Mutating a nanobody against an acylphosphatase

The nanobody in this example covers a patch of acylphosphatase made of one face of a helix, the loop leading into it, and a stretch of strand and loop at the C-terminus. The patch mixes aromatic and aliphatic side chains with charges of both signs.

The target, an acylphosphatase from the PVC group of bacteria, has this sequence: MKGHSKQHIRCIFHGRVQGVGFRYTTLHVAGRYDVAGHVRNMPDGTVELVAEGAPGEIEKFIAEVEKRMERYISHKTVERSNQIAGLEGFDIAF

The starting nanobody has this sequence: DVQLQESGGGLVQAGGSLRLSCAASGSISSFFLVGWWRQAPGKEREFVARILLGSRTRLADSVKGRFTISIDSAENTLALQMNRLKPEDTAVYYCFAFDNNDYWGQGTQVTVSS

Predicted starting complex, target first:
């Protein structure tokens, strides 16, 4: 299915994912890809990663984060959308 | 433990300027990320500006061209120069530092009168 070159993705990472450098790693890795969004520690102990960009860029970005953090991740849930929020830059959120 | 202390807030007329400073008990330039967030009454805390890896600056669209963020190595402070202030800039401004742990200041009030 061909449409816009942008996608919005929301990932929730489960496991021992807080306090292990997840946000640090995600922000560092994000600087190498053309993605906008945020990474946030959630009150329930999960980590939320939101990204907007070209699907290929998002996939590479998330795959690298997952690879670096794989020993801490038990699983993730992913929601994809073509409804673009128009996010700008990539940073930590609260 | 790292301690952050903001100063320089106050009341200013629209169109005016303020300079916020954030003093750190540790070396401010050694943090992975340092920056400013703000929170207006009834709103969520929102991003204003940050410096990543001591040099990579990002500002929110709403403040680009009006605000400048910098590190003063001699004073060991993070600064936010705020020019052409608008009533919409009224908020409590928080200094933030990050090196895997979150460090927040107590906040300084900025009020811009119309």
């Amino acid at each position: 299915m061909k449409g816009h070159s942008k996608q919005h993705i929301r990932c929730i990472f489960h496991g021992r994912v807080q306090g292990v450098g997840f946000r640090y790693t995600t922000l560092h890795v994000a600087g190498r890809y053309d993605v906008a969004g945020h990474v946030r520690n959630m009150p329930d102990g999960t980590v939320e990663l939101v990204a907007e960009g070209a699907p290929g860029e998002i996939e590479k970005f998330i795959a690298e984060v997952e690879k670096r953090m794989e020993r801490y991740i038990s699983h993730k849930t992913v929601e994809r959308s073509n409804q673009i929020a128009g996010l700008e830059g990539f940073d930590i959120a609260f | 433990d790292v301690q952050l202390q903001e100063s320089g807030g106050g009341l200013v007329q629209a169109g005016g300027s303020l300079r916020l400073s954030c003093a750190a008990s540790g070396s401010i330039s050694s943090f992975f990320l340092v920056g400013w967030w703000r929170q207006a009454p009834g709103k969520e805390r929102e991003f204003v500006a940050r410096i990543l890896l001591g040099s990579r600056t990002r500002l929110a669209d709403s403040v680009k061209g009006r605000f400048t963020i910098s590190i003063d190595s001699a004073e060991n402070t993070l600064a936010l120069q705020m020019n052409r202030l608008k009533p919409e800039d009224t908020a409590v401004y928080y200094c933030f530092a990050f090196d895997n742990n979150d460090y927040w200041g107590q906040g300084t009030q900025v009020t811009v009168s119309s």

Residues are numbered sequentially along each chain, without an antibody numbering scheme. All structures here are computed, and each verdict on binding is a prediction from a modeled interface, not a measurement.

The target's helix presents Arg23, Tyr24, Leu27 and His28, which the starting nanobody meets with Phe32 in CDR1 and Phe98 and Asp102 in CDR3. Along the target's C-terminal stretch, Asp91 pairs with the nanobody's Arg50 and Arg58, while the target's Phe94 lies against the nanobody's Trp37, Phe96 and Trp104. Each mutant is made from, and compared with, the best design so far, called the reference.

The first mutant, Arg58Ile/Phe98Trp, is predicted to bind far more weakly than the starting design, and no reliable bound arrangement emerges. In the reference, Arg58 of CDR2 forms a salt bridge with target Asp91, lies against Gly89 and hydrogen-bonds to the backbone of Glu88. Isoleucine can make neither polar interaction. Phe98 sits among target Arg23, Tyr24 and Ile92, where tryptophan may be too bulky. Either change could be responsible.

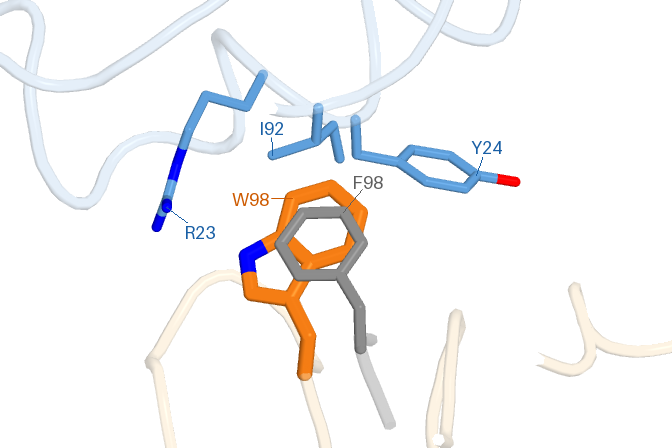
Phe98Trp beside target Arg23, Tyr24 and Ile92, with the old side chain gray, the new one orange and target residues blue. The close-ups each come from a single predicted structure, whose polar contacts are dashed; some don't hold up in repeat predictions, and the text doesn't count them.

Asp102Glu is expected to hurt binding. The longer side chain keeps the salt bridge to target Arg23 and adds packing against Arg23 and Phe94, so lost contacts do not explain the result. Possibly the shorter aspartate holds its charge in place with less strain.

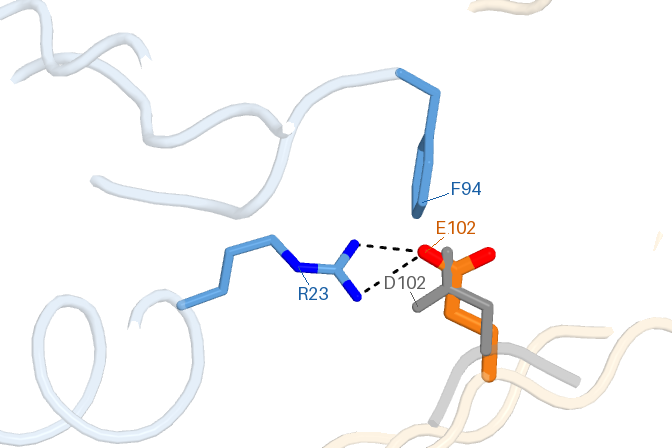
Asp102Glu with target Arg23 and Phe94.

With Phe32Gln/Leu53Asp, predicted binding is stronger. Phe32 covers target Tyr24, Leu27 and His28, whereas glutamine keeps only Tyr24. In CDR2, Leu53 has no consistent partner, but aspartate both rests against target Tyr24 and hydrogen-bonds to it, and the neighboring Leu52 now reaches the same ring. Elsewhere, the Arg58 hydrogen bond and Lys64 salt bridge to target Glu88 disappear, as does the contact of Phe98 with target Arg23. Tyrosine offers both a flat ring and a hydroxyl, so a mix of polar and nonpolar neighbors plausibly suits it, although the two mutations cannot be credited separately. Both are carried forward in the new reference.

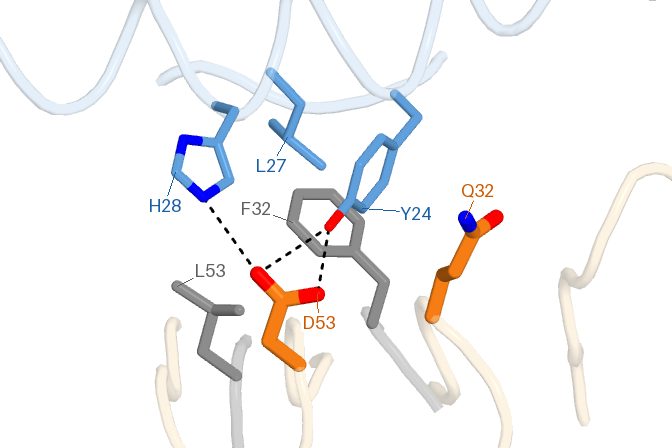
Phe32Gln and Leu53Asp with target Tyr24, Leu27 and His28.

Leu33Thr/Phe96Asn is predicted to weaken binding severely, leaving the model unable to place the nanobody with confidence. Leu33 in CDR1 only grazes target Leu27 and Ile92, while Phe96 in CDR3 presses against target Phe94. Both replacements are smaller and more polar, probably a poor match for these hydrophobic partners.

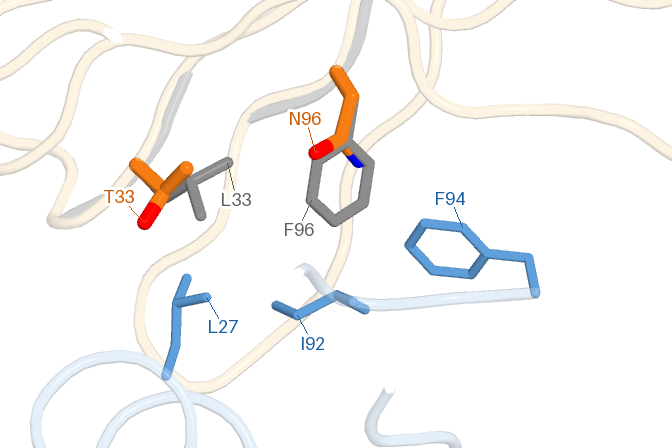
Leu33Thr and Phe96Asn, laid onto the reference pose, with target Leu27, Ile92 and Phe94.

The single mutant Phe96Met ranks lower than the reference. Methionine still contacts target Phe94. Nearby, Phe98 gains contacts with target Arg23 and Ile92, and Asn100 gains a backbone hydrogen bond with Arg23, but framework Phe47 and Asp61 lose target Asp91 and Glu88, respectively. Hydrophobicity alone seems insufficient at position 96, where a rigid ring may fit the target's phenylalanine better than a flexible chain.

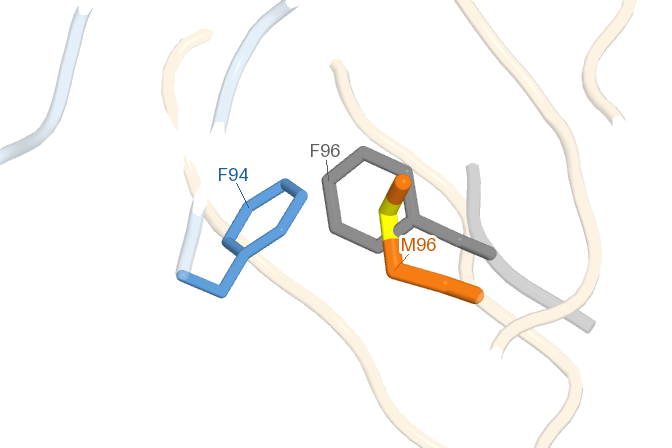
Phe96Met with target Phe94.

Asp102Tyr is expected to reduce affinity sharply, and it yields no trustworthy complex. Tyrosine removes the negative charge that pairs with target Arg23 and puts a large ring in its place. Taken with the glutamate result, this suggests that the site prefers a side chain that is both acidic and short.

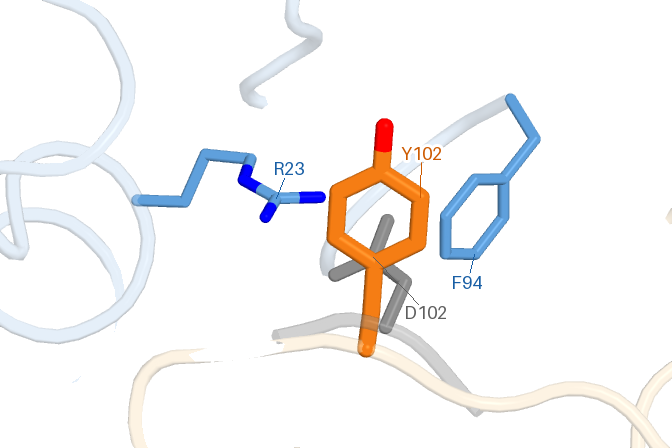
Asp102Tyr, laid onto the reference pose, with target Arg23 and Phe94.

For Arg50Asn/Leu52Glu, both in CDR2, predicted binding is much weaker. The nanobody adopts a different pose. Arg50 had a salt bridge to target Asp91, whereas asparagine merely brushes target Gly19. Leu52 lay against target Tyr24 and Leu27, whereas glutamate forms a salt bridge with Arg23 and a hydrogen bond with Tyr24. These attractive-looking interactions belong to a rearranged complex and apparently do not repay what is lost.

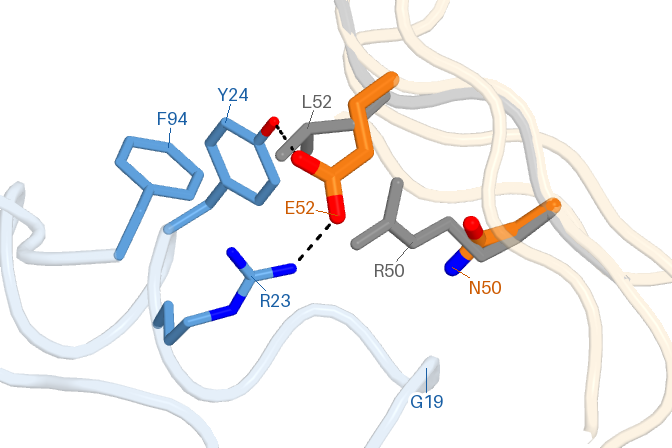
Arg50Asn and Leu52Glu, with the reference laid onto the new pose, near target Gly19, Arg23, Tyr24 and Phe94.

Leu52Pro/Asp102Gln ranks far lower, with no dependable binding mode. Proline shortens the side chain that covers target Tyr24 and Leu27 and constrains the CDR2 backbone. Glutamine can hydrogen-bond but lacks the charge for a salt bridge to target Arg23. Two contacts with the helix are put at risk together, so their effects cannot be separated.

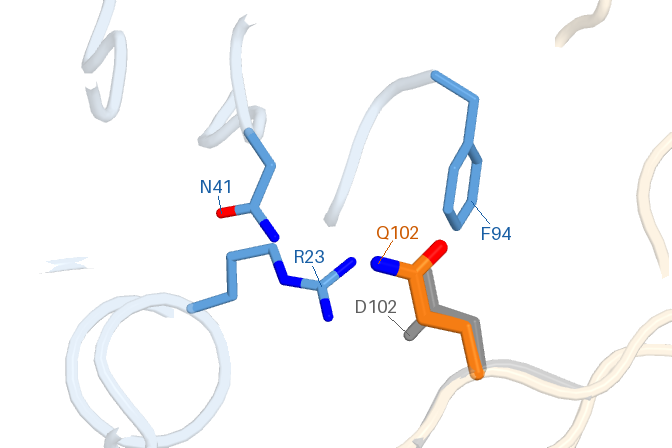
Asp102Gln, laid onto the reference pose, with target Arg23, Asn41 and Phe94.

Arg58His/Phe96Ile is expected to hurt binding greatly. In this reference, Arg58 forms salt bridges with target Glu88 and Asp91 and lies over Gly89. Histidine, shorter and mostly uncharged, manages only a hydrogen bond to Asp91. Ile96 still meets target Phe94, and Leu52 and Phe98 pick up target His28 and Arg23, respectively. The loss of charge pairing and the loss of the ring at position 96 may both contribute.

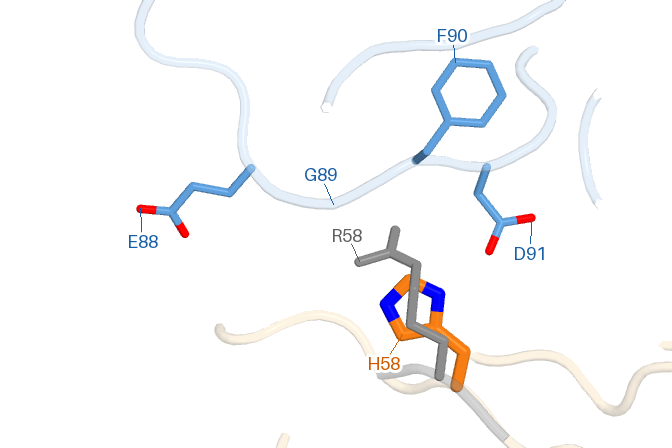
Arg58His with target Glu88, Gly89, Phe90 and Asp91.

Asp53Asn/Phe96Leu is predicted to weaken binding. Asparagine preserves the hydrogen bond and packing with target Tyr24, and leucine still touches target Phe94. Phe98 gains target Arg23 and Ile92, while Asp61 loses target Glu88. The contacts offer little explanation, though a neutral amide may accept a hydrogen bond less strongly than a carboxylate, and leucine may fit less closely than a ring.

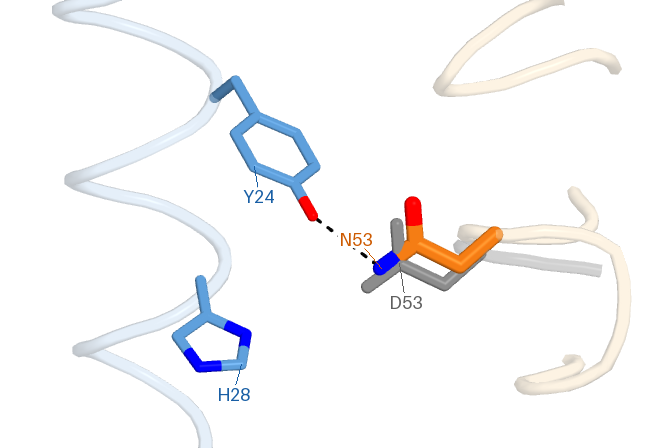
Asp53Asn with target Tyr24 and His28.

Phe98Leu is expected to enhance affinity. In the reference, this CDR3 phenylalanine lies against target Tyr24, whereas leucine makes only glancing contact with Arg23, Tyr24 and Ile92. Asp61 also ceases to press against target Glu88, an acid facing an acid. No added contact accounts for the gain, but a smaller side chain may let the surrounding interface settle more comfortably. Leu98 joins Gln32 and Asp53 in the reference.

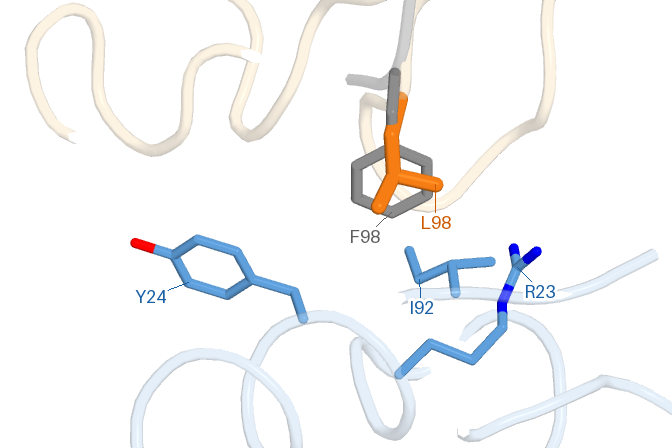
Phe98Leu with target Arg23, Tyr24 and Ile92.

Predicted binding is weaker for Leu52Asn/Arg56Asp. Asn52 gives up target Tyr24 and scarcely reaches Leu27. Arg56, also in CDR2, lies against target His28 and hydrogen-bonds to it, while aspartate finds no lasting partner. Although Arg50 gains target Leu27, Asp53 loses its packing with target Tyr24, and Arg58 loses its packing with target Gly89 and Asp91. The loop appears to sit less snugly overall.

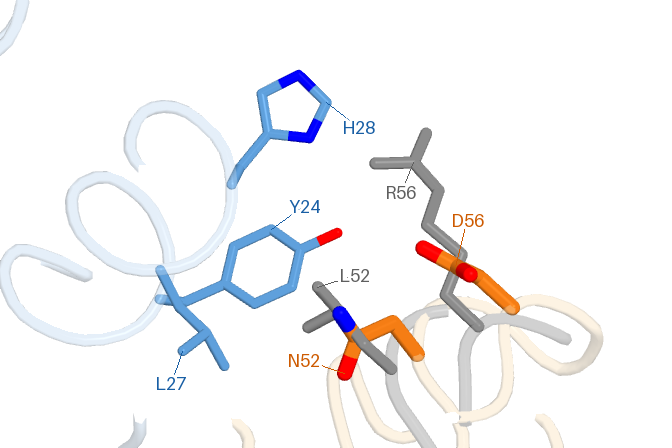
Leu52Asn and Arg56Asp with target Tyr24, Leu27 and His28.

Leu52Ile/Asp102Met is predicted to weaken binding drastically, and the model settles on no credible complex. Isoleucine remains hydrophobic, though its branching near the backbone could alter the fit to target Tyr24 and Leu27. Methionine cannot form the salt bridge to target Arg23. That loss is the likelier cause, given the single mutants at position 102, but this pair does not isolate it.

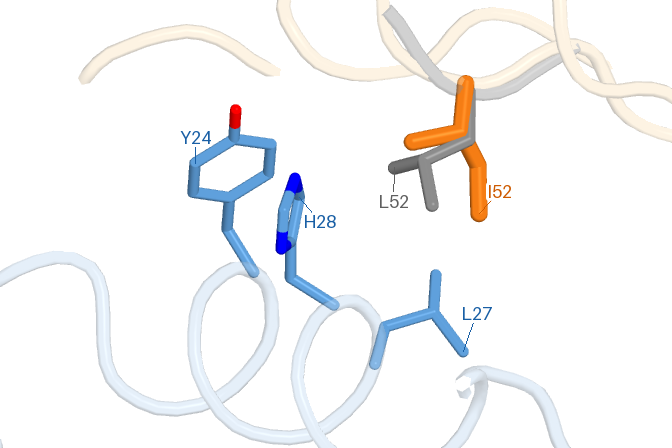
Leu52Ile, laid onto the reference pose, with target Tyr24, Leu27 and His28.

Phe96Pro ranks far below the reference. Proline makes no sustained contact with the target. Leu98 now meets target Phe94 and Leu33 meets target Leu27 and Ile92, while Arg50 loses its packing with target Asp91. Besides removing the aromatic ring, proline lacks a backbone amide hydrogen and may distort the base of CDR3.

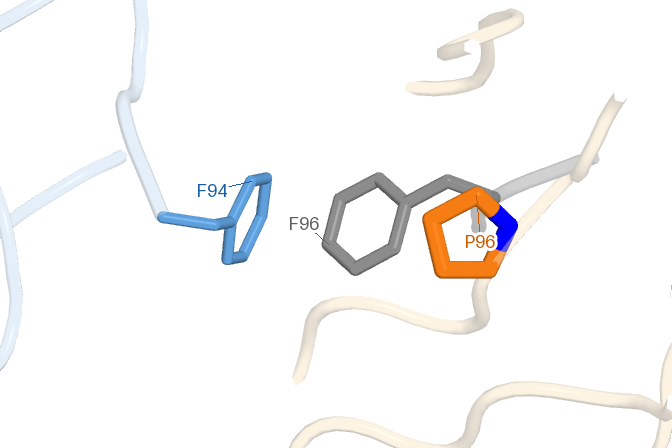
Phe96Pro with target Phe94.

Gln32Ile/Phe96Val is expected to reduce affinity substantially. Ile32 retains the contact with target Tyr24, and Val96 the one with target Phe94. Leu98 adds contacts with target Ile92 and Phe94, and Asp102 with Phe94, while Phe47 loses target Asp91. The neighbors may be closing around the space left by the small valine without restoring the fit, although a cost from Ile32 cannot be excluded.

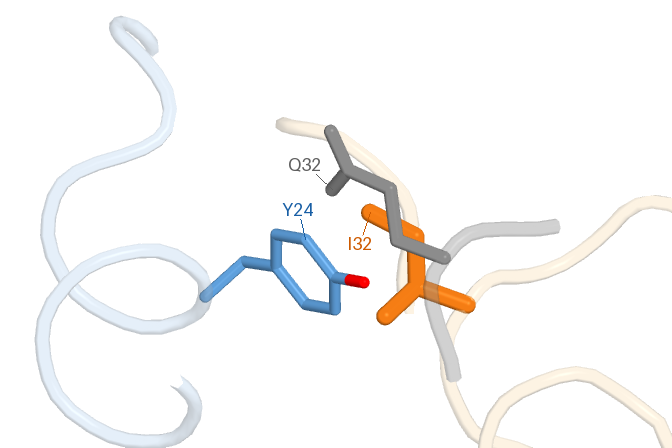
Gln32Ile with target Tyr24.

Arg56Val leaves predicted binding essentially unchanged, and the reference stands. Valine loses the hydrogen bond and packing with target His28, but Leu52 now contacts that histidine. The arginine therefore seems dispensable, which suggests that the earlier cost of Leu52Asn/Arg56Asp comes from Asn52 or from introducing a negative charge at position 56.

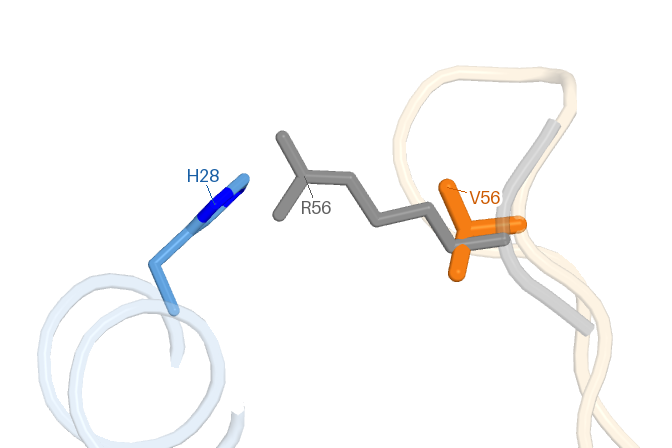
Arg56Val with target His28.

Arg50Leu/Phe96Leu ranks lower than the reference. Leu50 gives up the salt bridge to target Asp91 and only skims target Leu27, and Arg58 loses its packing with target Gly89 and Asp91. Leu96 keeps contact with target Phe94, and Asn100 gains target Gly19. A looser hold on the acidic strand is a plausible cause, but Phe96Leu may share the responsibility.

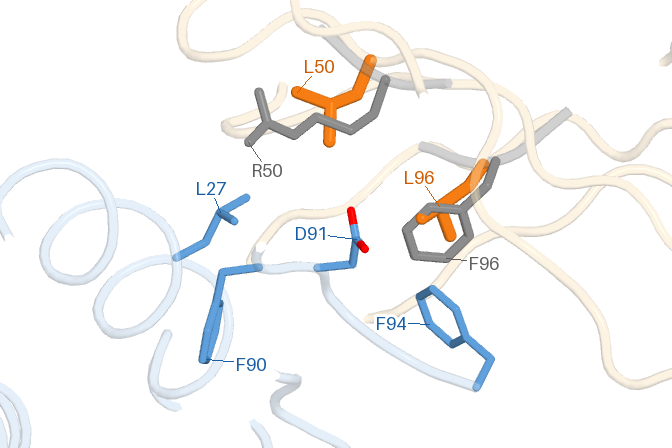
Arg50Leu and Phe96Leu with target Leu27, Phe90, Asp91 and Phe94.

The best design overall is Phe32Gln/Leu53Asp/Phe98Leu. It has a confidently modeled interface and is predicted to bind more strongly than the starting nanobody.

Its sequence is: DVQLQESGGGLVQAGGSLRLSCAASGSISSFQLVGWWRQAPGKEREFVARILDGSRTRLADSVKGRFTISIDSAENTLALQMNRLKPEDTAVYYCFALDNNDYWGQGTQVTVSS

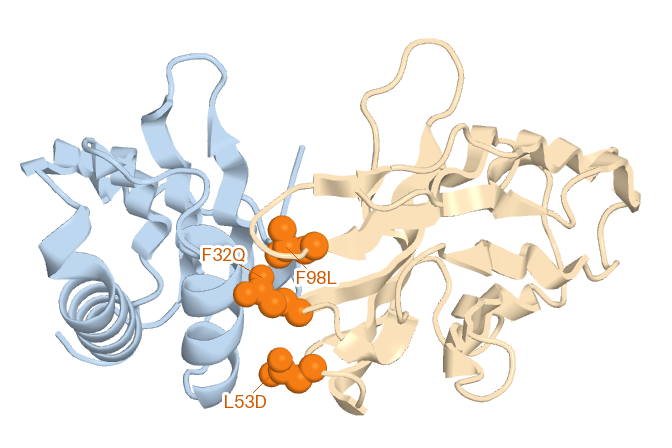
The final complex, with the target pale blue, the nanobody pale orange and the side chains that differ from the start as orange spheres.

The predictions favor a binder that holds both the target's helix and its C-terminal stretch. On the helix, target Arg23 wants a short acid at position 102, where even glutamate ranks lower. Target Tyr24 is well served by Gln32, a hydrophobic Leu52 that also covers Leu27, and a hydrogen-bonding Asp53 that also reaches His28 in the final model. Leucine is preferred to phenylalanine at position 98, and position 56 accepts arginine or valine.

On the C-terminal stretch, the predictions favor arginines at positions 50 and 58 facing target Asp91, though these are only ever changed alongside other residues. Target Phe94 is best met by Phe96 together with the framework's Trp37 and Trp104, and every mutant that replaces Phe96 ranks lower. The changes to avoid are those that remove the charge pairs with target Arg23 and Asp91, replace the ring at position 96, or put a polar residue or proline at position 52. Added contacts elsewhere are not predicted to make up for such losses.